The binder covered a helical surface of its target, a DUF4142 domain-containing protein from Pseudomonadota. Two stretches of the target chain formed this surface, mixing methionines and small nonpolar residues with acidic side chains, histidines and a lysine. All structures and binding outcomes described here were computed, and none was measured.

Target sequence: MKHSIRNVALSIAVFLSMASGMASAGVLNDATIFSIFDQANMADITTARIGIKKAHSKEVRELAQMVVADHEAVQHMGRELATKLGVTPLPPDNDKSVENLAKAIANLDGKNGAEFDKAYLLYEIGFHQSVIDAIKGALLPAIKDDQFKALMTKVLPGFEHHLAATKVAAKKLGIQVM

Starting minibinder, 67 residues: MLIREILEYYGYDPDDPDLDPGQVASVAVFYVLMRKPTEENRERILESIKEEYGPEAAEKFRKLLKQ

Co-folded model of the target and the binder:
Amino acid sequence: MKHSIRNVALSIAVFLSMASGMASAGVLNDATIFSIFDQANMADITTARIGIKKAHSKEVRELAQMVVADHEAVQHMGRELATKLGVTPLPPDNDKSVENLAKAIANLDGKNGAEFDKAYLLYEIGFHQSVIDAIKGALLPAIKDDQFKALMTKVLPGFEHHLAATKVAAKKLGIQVM
Amino acid sequence: MLIREILEYYGYDPDDPDLDPGQVASVAVFYVLMRKPTEENRERILESIKEEYGPEAAEKFRKLLKQ
Repeated sequence: MKHSIRNVALSIAVFLSMASGMASAGVLNDATIFSIFDQANMADITTARIGIKKAHSKEVRELAQMVVADHEAVQHMGRELATKLGVTPLPPDNDKSVENLAKAIANLDGKNGAEFDKAYLLYEIGFHQSVIDAIKGALLPAIKDDQFKALMTKVLPGFEHHLAATKVAAKKLGIQVM
Repeated sequence: MLIREILEYYGYDPDDPDLDPGQVASVAVFYVLMRKPTEENRERILESIKEEYGPEAAEKFRKLLKQ
């Protein structure tokens, strides 16, 4: 028999929990989605700033610079829209995003040279894939405000473009990507 | 930057025969959203898309920017 739809749904839920810090089903409304989006941008900015400082290769340094610049712009757009709409971002229940970021920072801080470059690129690939899956599978379907839905629709391709750039950098450095 | 450099910046091969007008337009739109170039530089990007990838890609870029 074919694998059930339950197995696909479980895989998506695991990605959402790992990337967004959502460990359990909570209310997804515009306030919590603004918070999840803001925290995802903050996490990637934070790790990319480590990338700028610790990159061994030009490829990783330039990628990290691009990620910081783009995600700061995206975070700013999200914050301006929340203010315009009068929506206060609210973290989801059982939010793991701070813990997950702390673990990522510890892993990156413990590495140097080519080992740092590898750890950073593998983290970025997994992080971007998880965020893309969360936007497509959960966040976009749940957004109610049309302006917020439009913003998310406009920036989603950028996360895909960042993933592509990260994979190219990994390939140039001979790093195997799962 | 113009379209070839923009594509390379985001990890795309500008000479990839499978790179379609929609992908070119999507990358260029995202670059404009992030960097907010001047009107003059935006027009230079548009012209480079038309020259390198044709009028369909340029029109898709123009339309996506207005959304």

Each mutant was made from, and compared with, the best design so far, termed the incumbent.

## Mutant 1: V27M

Val27, in the binder's second helix, rested against target His161. There was reason to expect that V27M made binding much weaker. No reliable bound arrangement emerged, suggesting that the longer methionine did not fit where the compact valine had. The starting design was retained.

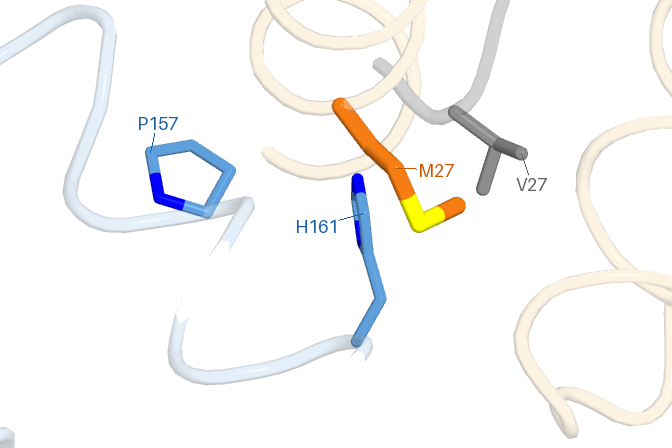
V27M beside target Pro157 and His161, with the old side chain in gray, the new one in orange and target residues in blue. Each close-up shows one of several predicted models, with close polar atoms joined by dashes; the text counts only contacts that most of the models share.

## Mutant 2: Y9F

Tyr9, in the binder's first helix, lay against target Met66. Y9F was predicted to disfavor binding and was not kept. Phenylalanine still met Met66, so the contacts did not explain the cost of removing the hydroxyl.

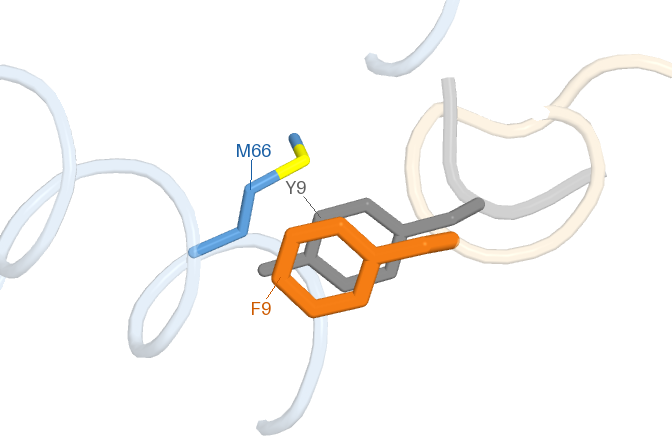
Y9F beside target Met66.

## Mutant 3: F30A

Binder Phe30, in the second helix, contacted target Asp70, Gly158 and His161. Introduced into the binder, F30A severely compromised the predicted affinity and was discarded. The mutant could not be placed with confidence, probably because a methyl group could not replace a ring that spanned both stretches of the site.

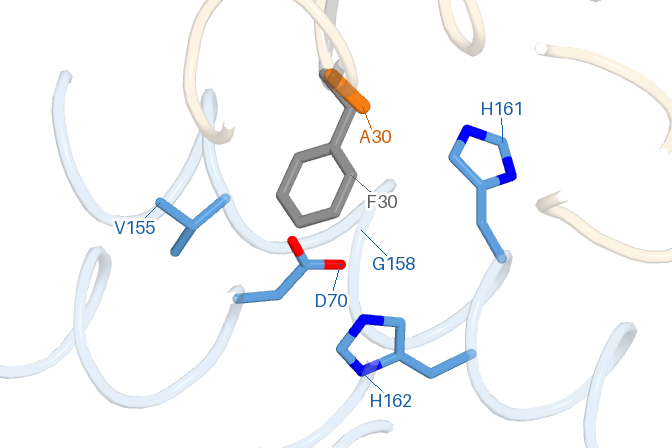
F30A laid onto the earlier design's pose, with target Asp70, Gly158 and His161.

## Mutant 4: Y12F

Tyr12, in a binder loop, both packed against and hydrogen-bonded to target His161. Y12F was flagged for a large drop in predicted affinity and was rejected. No dependable complex was obtained. Since only the hydroxyl had been removed, its hydrogen bond probably helped to anchor the binder.

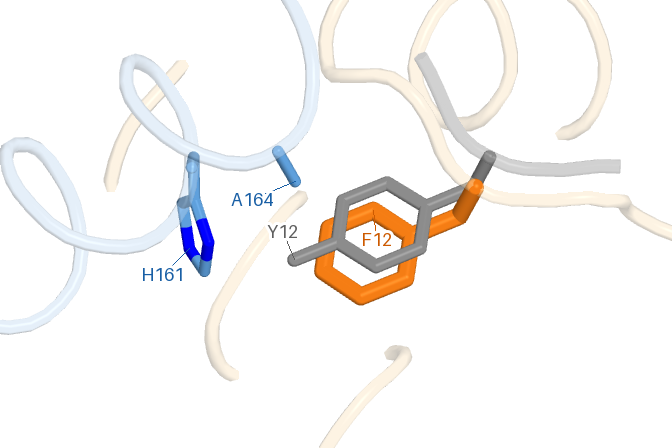
Y12F beside target His161 and Ala164.

## Mutant 5: F30W

F30W enlarged the binder ring that lay against target Asp70, Gly158 and His161. In short, the prediction was better binding, and this mutant became the incumbent. Trp30 kept those contacts, reached target Val74 and Val155, and hydrogen-bonded to Asp70. The indole probably suited this spot because it offered both a broader nonpolar face and an NH donor, which phenylalanine lacks.

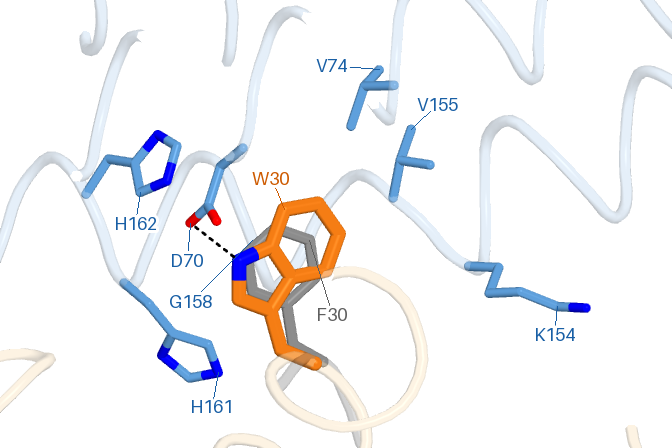
F30W among target Asp70, Val74, Val155, Gly158 and His161.

## Mutant 6: L33K

Binder Leu33, in the second helix, leaned on target Lys154. For the L33K variant, computed affinity declined sharply, and leucine was retained. The new lysine sat close to Lys154, so repulsion between positive charges had probably replaced a favorable packing contact.

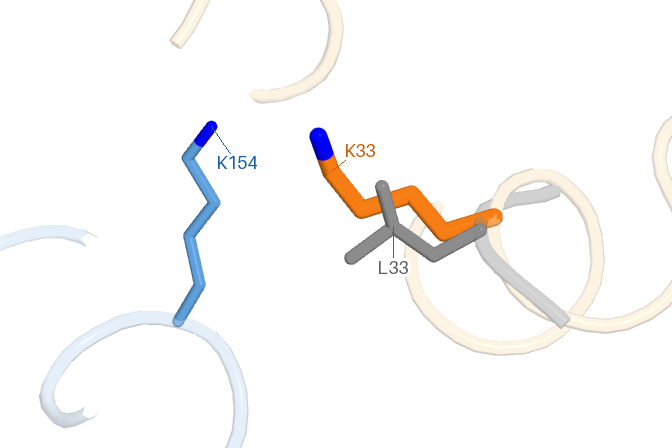
L33K beside target Lys154.

## Mutant 7: R35F

In the incumbent, Arg35 of the second helix formed a salt bridge with target Asp70. There were grounds to expect far weaker binding from R35F, which was dropped. Phenylalanine made no persistent contact with the target, and the loss of the charge pair was the likely cause.

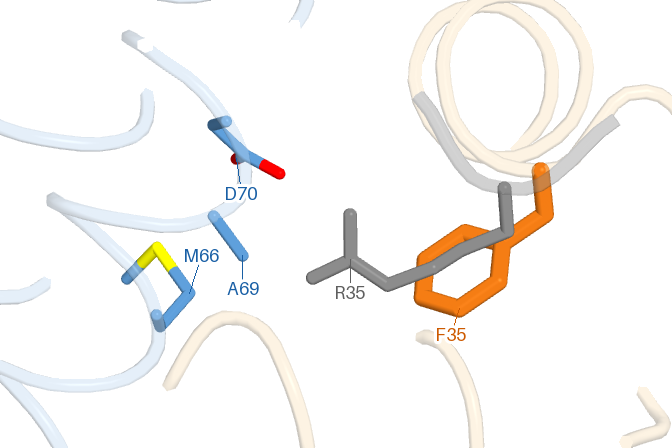
R35F near target Met66, Ala69 and Asp70.

## Mutant 8: V27T/W30R

Binder Val27 touched target His161, while binder Trp30 hydrogen-bonded to target Asp70 and packed across the site. Within this binding region, V27T/W30R was predicted to disfavor binding strongly and was not adopted. The binder found no well-defined position. Both mutations put more polar groups at packing positions, a plausible penalty, but their effects could not be separated.

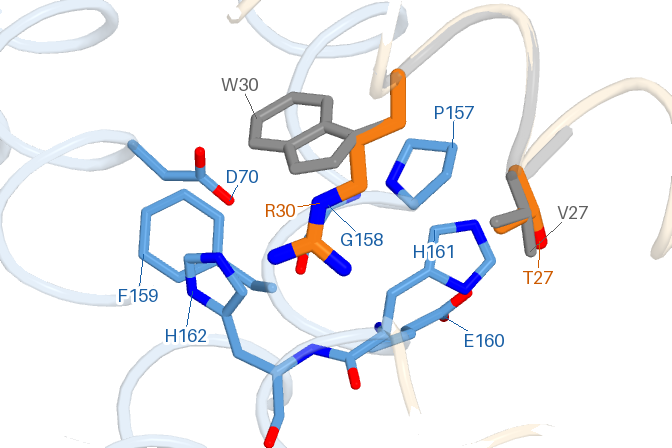
V27T/W30R laid onto the earlier design's pose, with target Asp70, Pro157, Gly158 and His161.

## Mutant 9: Y10W

Tyr10, in the binder's first helix, contacted target Met66 and Asp70 and hydrogen-bonded to the latter. Once introduced, Y10W gave a much poorer modelled affinity, so tyrosine stayed. Tryptophan nevertheless preserved these interactions and also touched target His161. The contacts did not account for the loss, although the bulkier ring may have strained the fit.

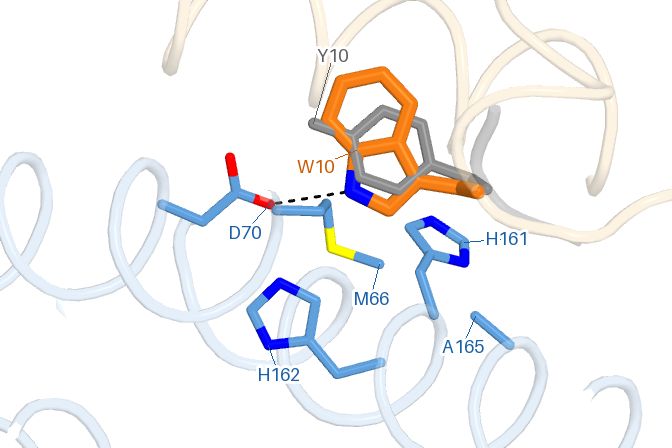
Y10W among target Met66, Asp70 and His161.

## Mutant 10: R35Y

R35Y placed tyrosine at the binder position that paired with target Asp70. Predicted affinity was marked steeply down, and the incumbent stood. Tyr35 only grazed target Ala69 and Asp70. Together with R35F, this suggested that a neutral ring, with or without a hydroxyl, could not stand in for the salt bridge.

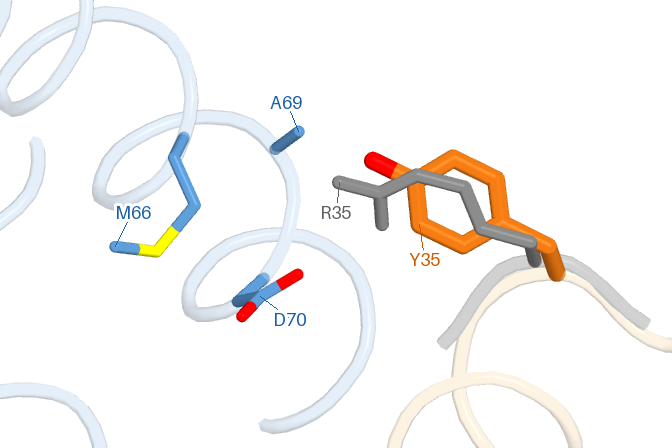
R35Y near target Met66, Ala69 and Asp70.

## Mutant 11: G11K

Gly11, in the loop after the binder's first helix, made only glancing contact with target Ala165 and Val168. The computed verdict on G11K was likely better binding, and it joined F30W in the incumbent. Lys11 formed a salt bridge with target Glu62 and packed against Ala165 and Val168. Both the charged tip and the hydrocarbon stem may have helped, by engaging surface that glycine had left largely unused.

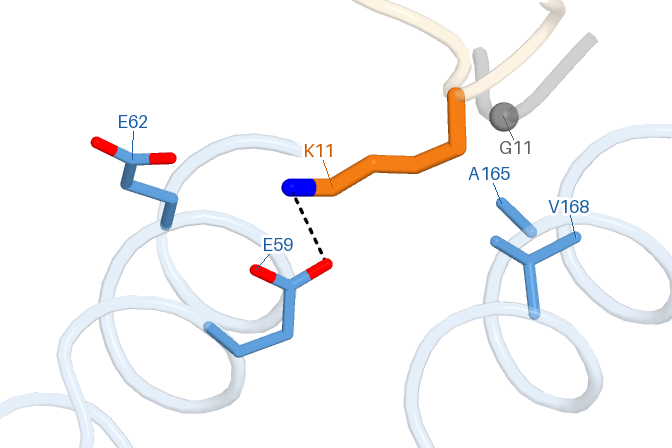
G11K among target Glu59, Glu62, Ala165 and Val168.

## Mutant 12: M34G

Binder Met34, in the second helix, covered target Asp70, Ala73 and Val74. For the M34G variant, predicted affinity fell greatly, and methionine was kept. Glycine scarcely reached Ala73, and binder Trp30 lost its contact with target His161. The vacated packing surface was the likely cause, perhaps compounded by glycine's tendency to destabilize helices.

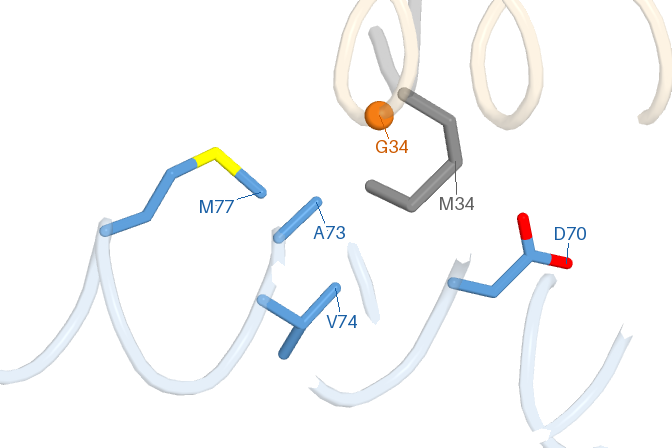
M34G beside target Asp70, Ala73, Val74 and Met77.

## Mutant 13: Y9L/M34R

Binder Tyr9 rested on target Met66, and binder Met34 on target Asp70, Ala73 and Val74. Y9L/M34R was expected to make binding much weaker and was set aside. No credible complex formed. Loss of the aromatic ring, a charge placed over a largely nonpolar patch, or both could have been responsible.

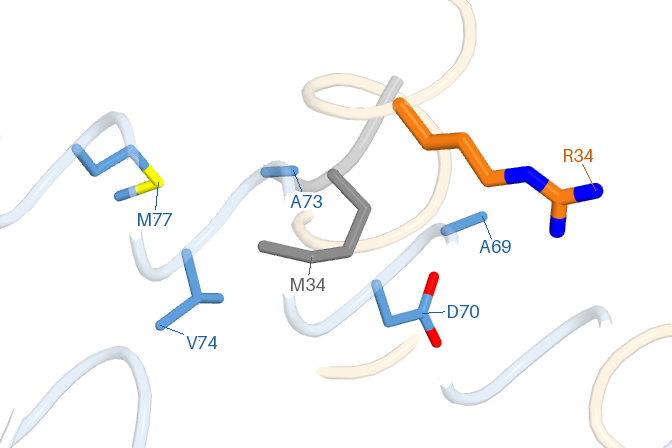
M34R beside target Asp70, Ala73, Val74 and Met77.

## Mutant 14: Y9F/Y10D

Binder Tyr9 and Tyr10 both contacted target Met66, and Tyr10 also packed against and hydrogen-bonded to target Asp70. In the calculations, Y9F/Y10D heavily disfavored binding and was not carried forward. The binder's placement became uncertain. Y9F alone had been unfavorable but had left the binder seated, so Y10D probably added to the damage by removing a ring and bringing a negative charge toward Asp70.

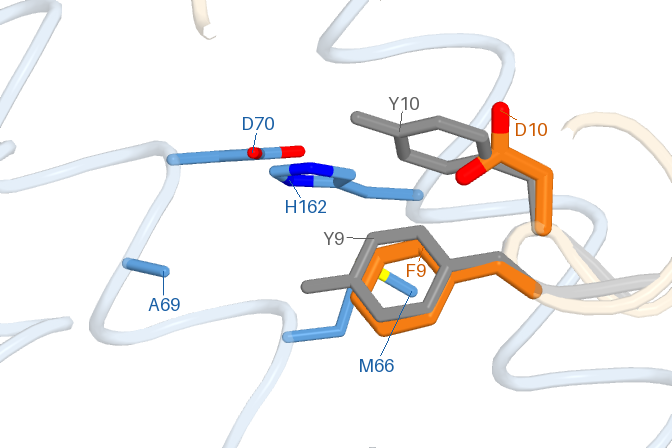
Y9F/Y10D laid onto the earlier design's pose, with target Met66, Ala69, Asp70 and His162.

## Mutant 15: S26L/W30Y

In the binder's second helix, Ser26 hydrogen-bonded to target His161, and Trp30 to target Asp70 amid its packing contacts. Introduced together, S26L/W30Y left the predicted affinity badly compromised, and neither mutation was kept. No trustworthy binding mode was found. Leucine's side chain could not supply serine's hydrogen bond, and tyrosine may not have matched the indole's shape, but neither change was tested alone.

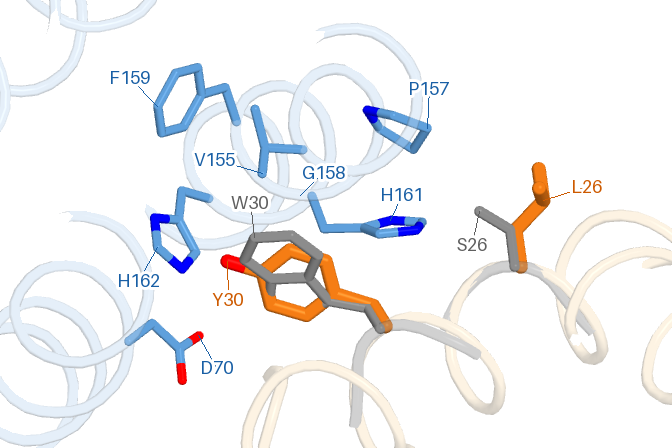
S26L/W30Y laid onto the earlier design's pose, with target Asp70, Val155, Gly158 and His161.

## Mutant 16: G22E/Q23T

Gly22 and Gln23, early in the binder's second helix, had no lasting contact with the target. G22E/Q23T registered a rise in predicted affinity and became the incumbent. Neither new residue engaged the target steadily, and binder Trp30 ceased to touch target His161, so the contacts did not explain the gain. Replacing a flexible glycine may have steadied the helix, but neither mutation could be credited individually.

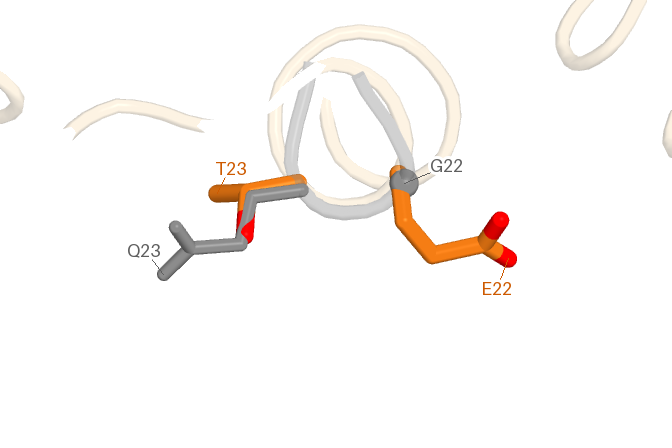
G22E/Q23T, with no target residue close enough to be drawn.

## Mutant 17: R35K/Q67M

Binder Arg35 paired with target Asp70, whereas the binder's terminal Gln67 only brushed target Lys154. In brief, R35K/Q67M was predicted to bind far worse, and the incumbent was unchanged. Lys35 held no stable target contact, and Met67 settled against target Asp146 and Ala150. The binder shifted, parting its Tyr9 from target Met66 and costing its Tyr10 both packing and hydrogen bonding with Asp70. Lysine may have lacked arginine's reach and geometry, or methionine may have drawn the binder toward another patch.

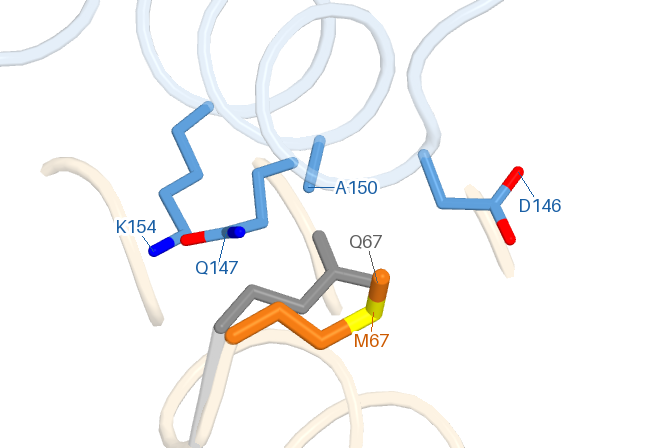
Q67M near target Asp146, Gln147, Ala150 and Lys154, with the old binder laid onto the new pose.

## Final design

The best design overall was mutant 16, which carried G11K/G22E/Q23T/F30W. It was predicted to bind far better than the starting design, and its interface was modelled with confidence.

Final sequence: MLIREILEYYKYDPDDPDLDPETVASVAVWYVLMRKPTEENRERILESIKEEYGPEAAEKFRKLLKQ

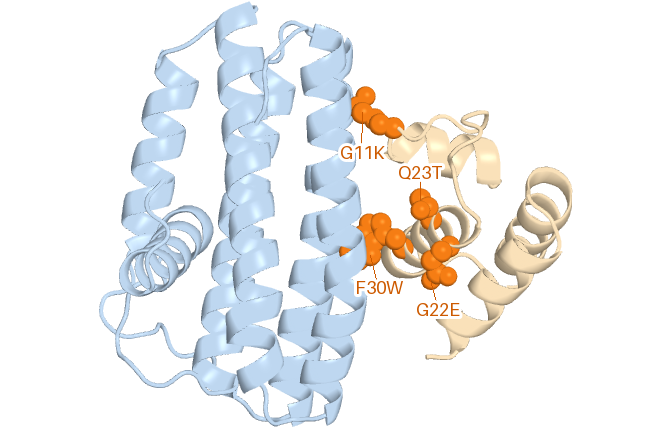
The final complex, with the target in pale blue, the binder in pale orange and side chains that differ from the start as orange spheres.

## Preferences of the target surface

The predictions favored a binder organized around target Asp70 and His161. Asp70 took hydrogen bonds from binder Tyr10 and Trp30 and a salt bridge from binder Arg35. His161 was met by the hydroxyl-bearing binder residues Tyr12 and Ser26 and by the compact Val27. Tryptophan was the best residue tried at binder position 30, where it also covered target Val74, Val155 and Gly158.

Around these polar anchors, the predictions favored nonpolar packing: binder Tyr9 and Tyr10 on target Met66, binder Met34 on target Ala73 and Val74, and binder Leu33, which in the final model lay on target Met77. Binder Lys11 finished against target Leu63, Ala165, Val168 and Ala169 without its earlier salt bridge, so its long stem may have mattered as much as its charge. Glu22 and Thr23 were favored as a pair in the binder despite lacking steady target contact.

The predictions argued against removing the hydroxyls at binder positions 9 and 12, enlarging residues 10 or 27, truncating residues 30 or 34, placing a positive charge at position 33 near target Lys154, and exchanging binder Arg35 for a neutral aromatic side chain.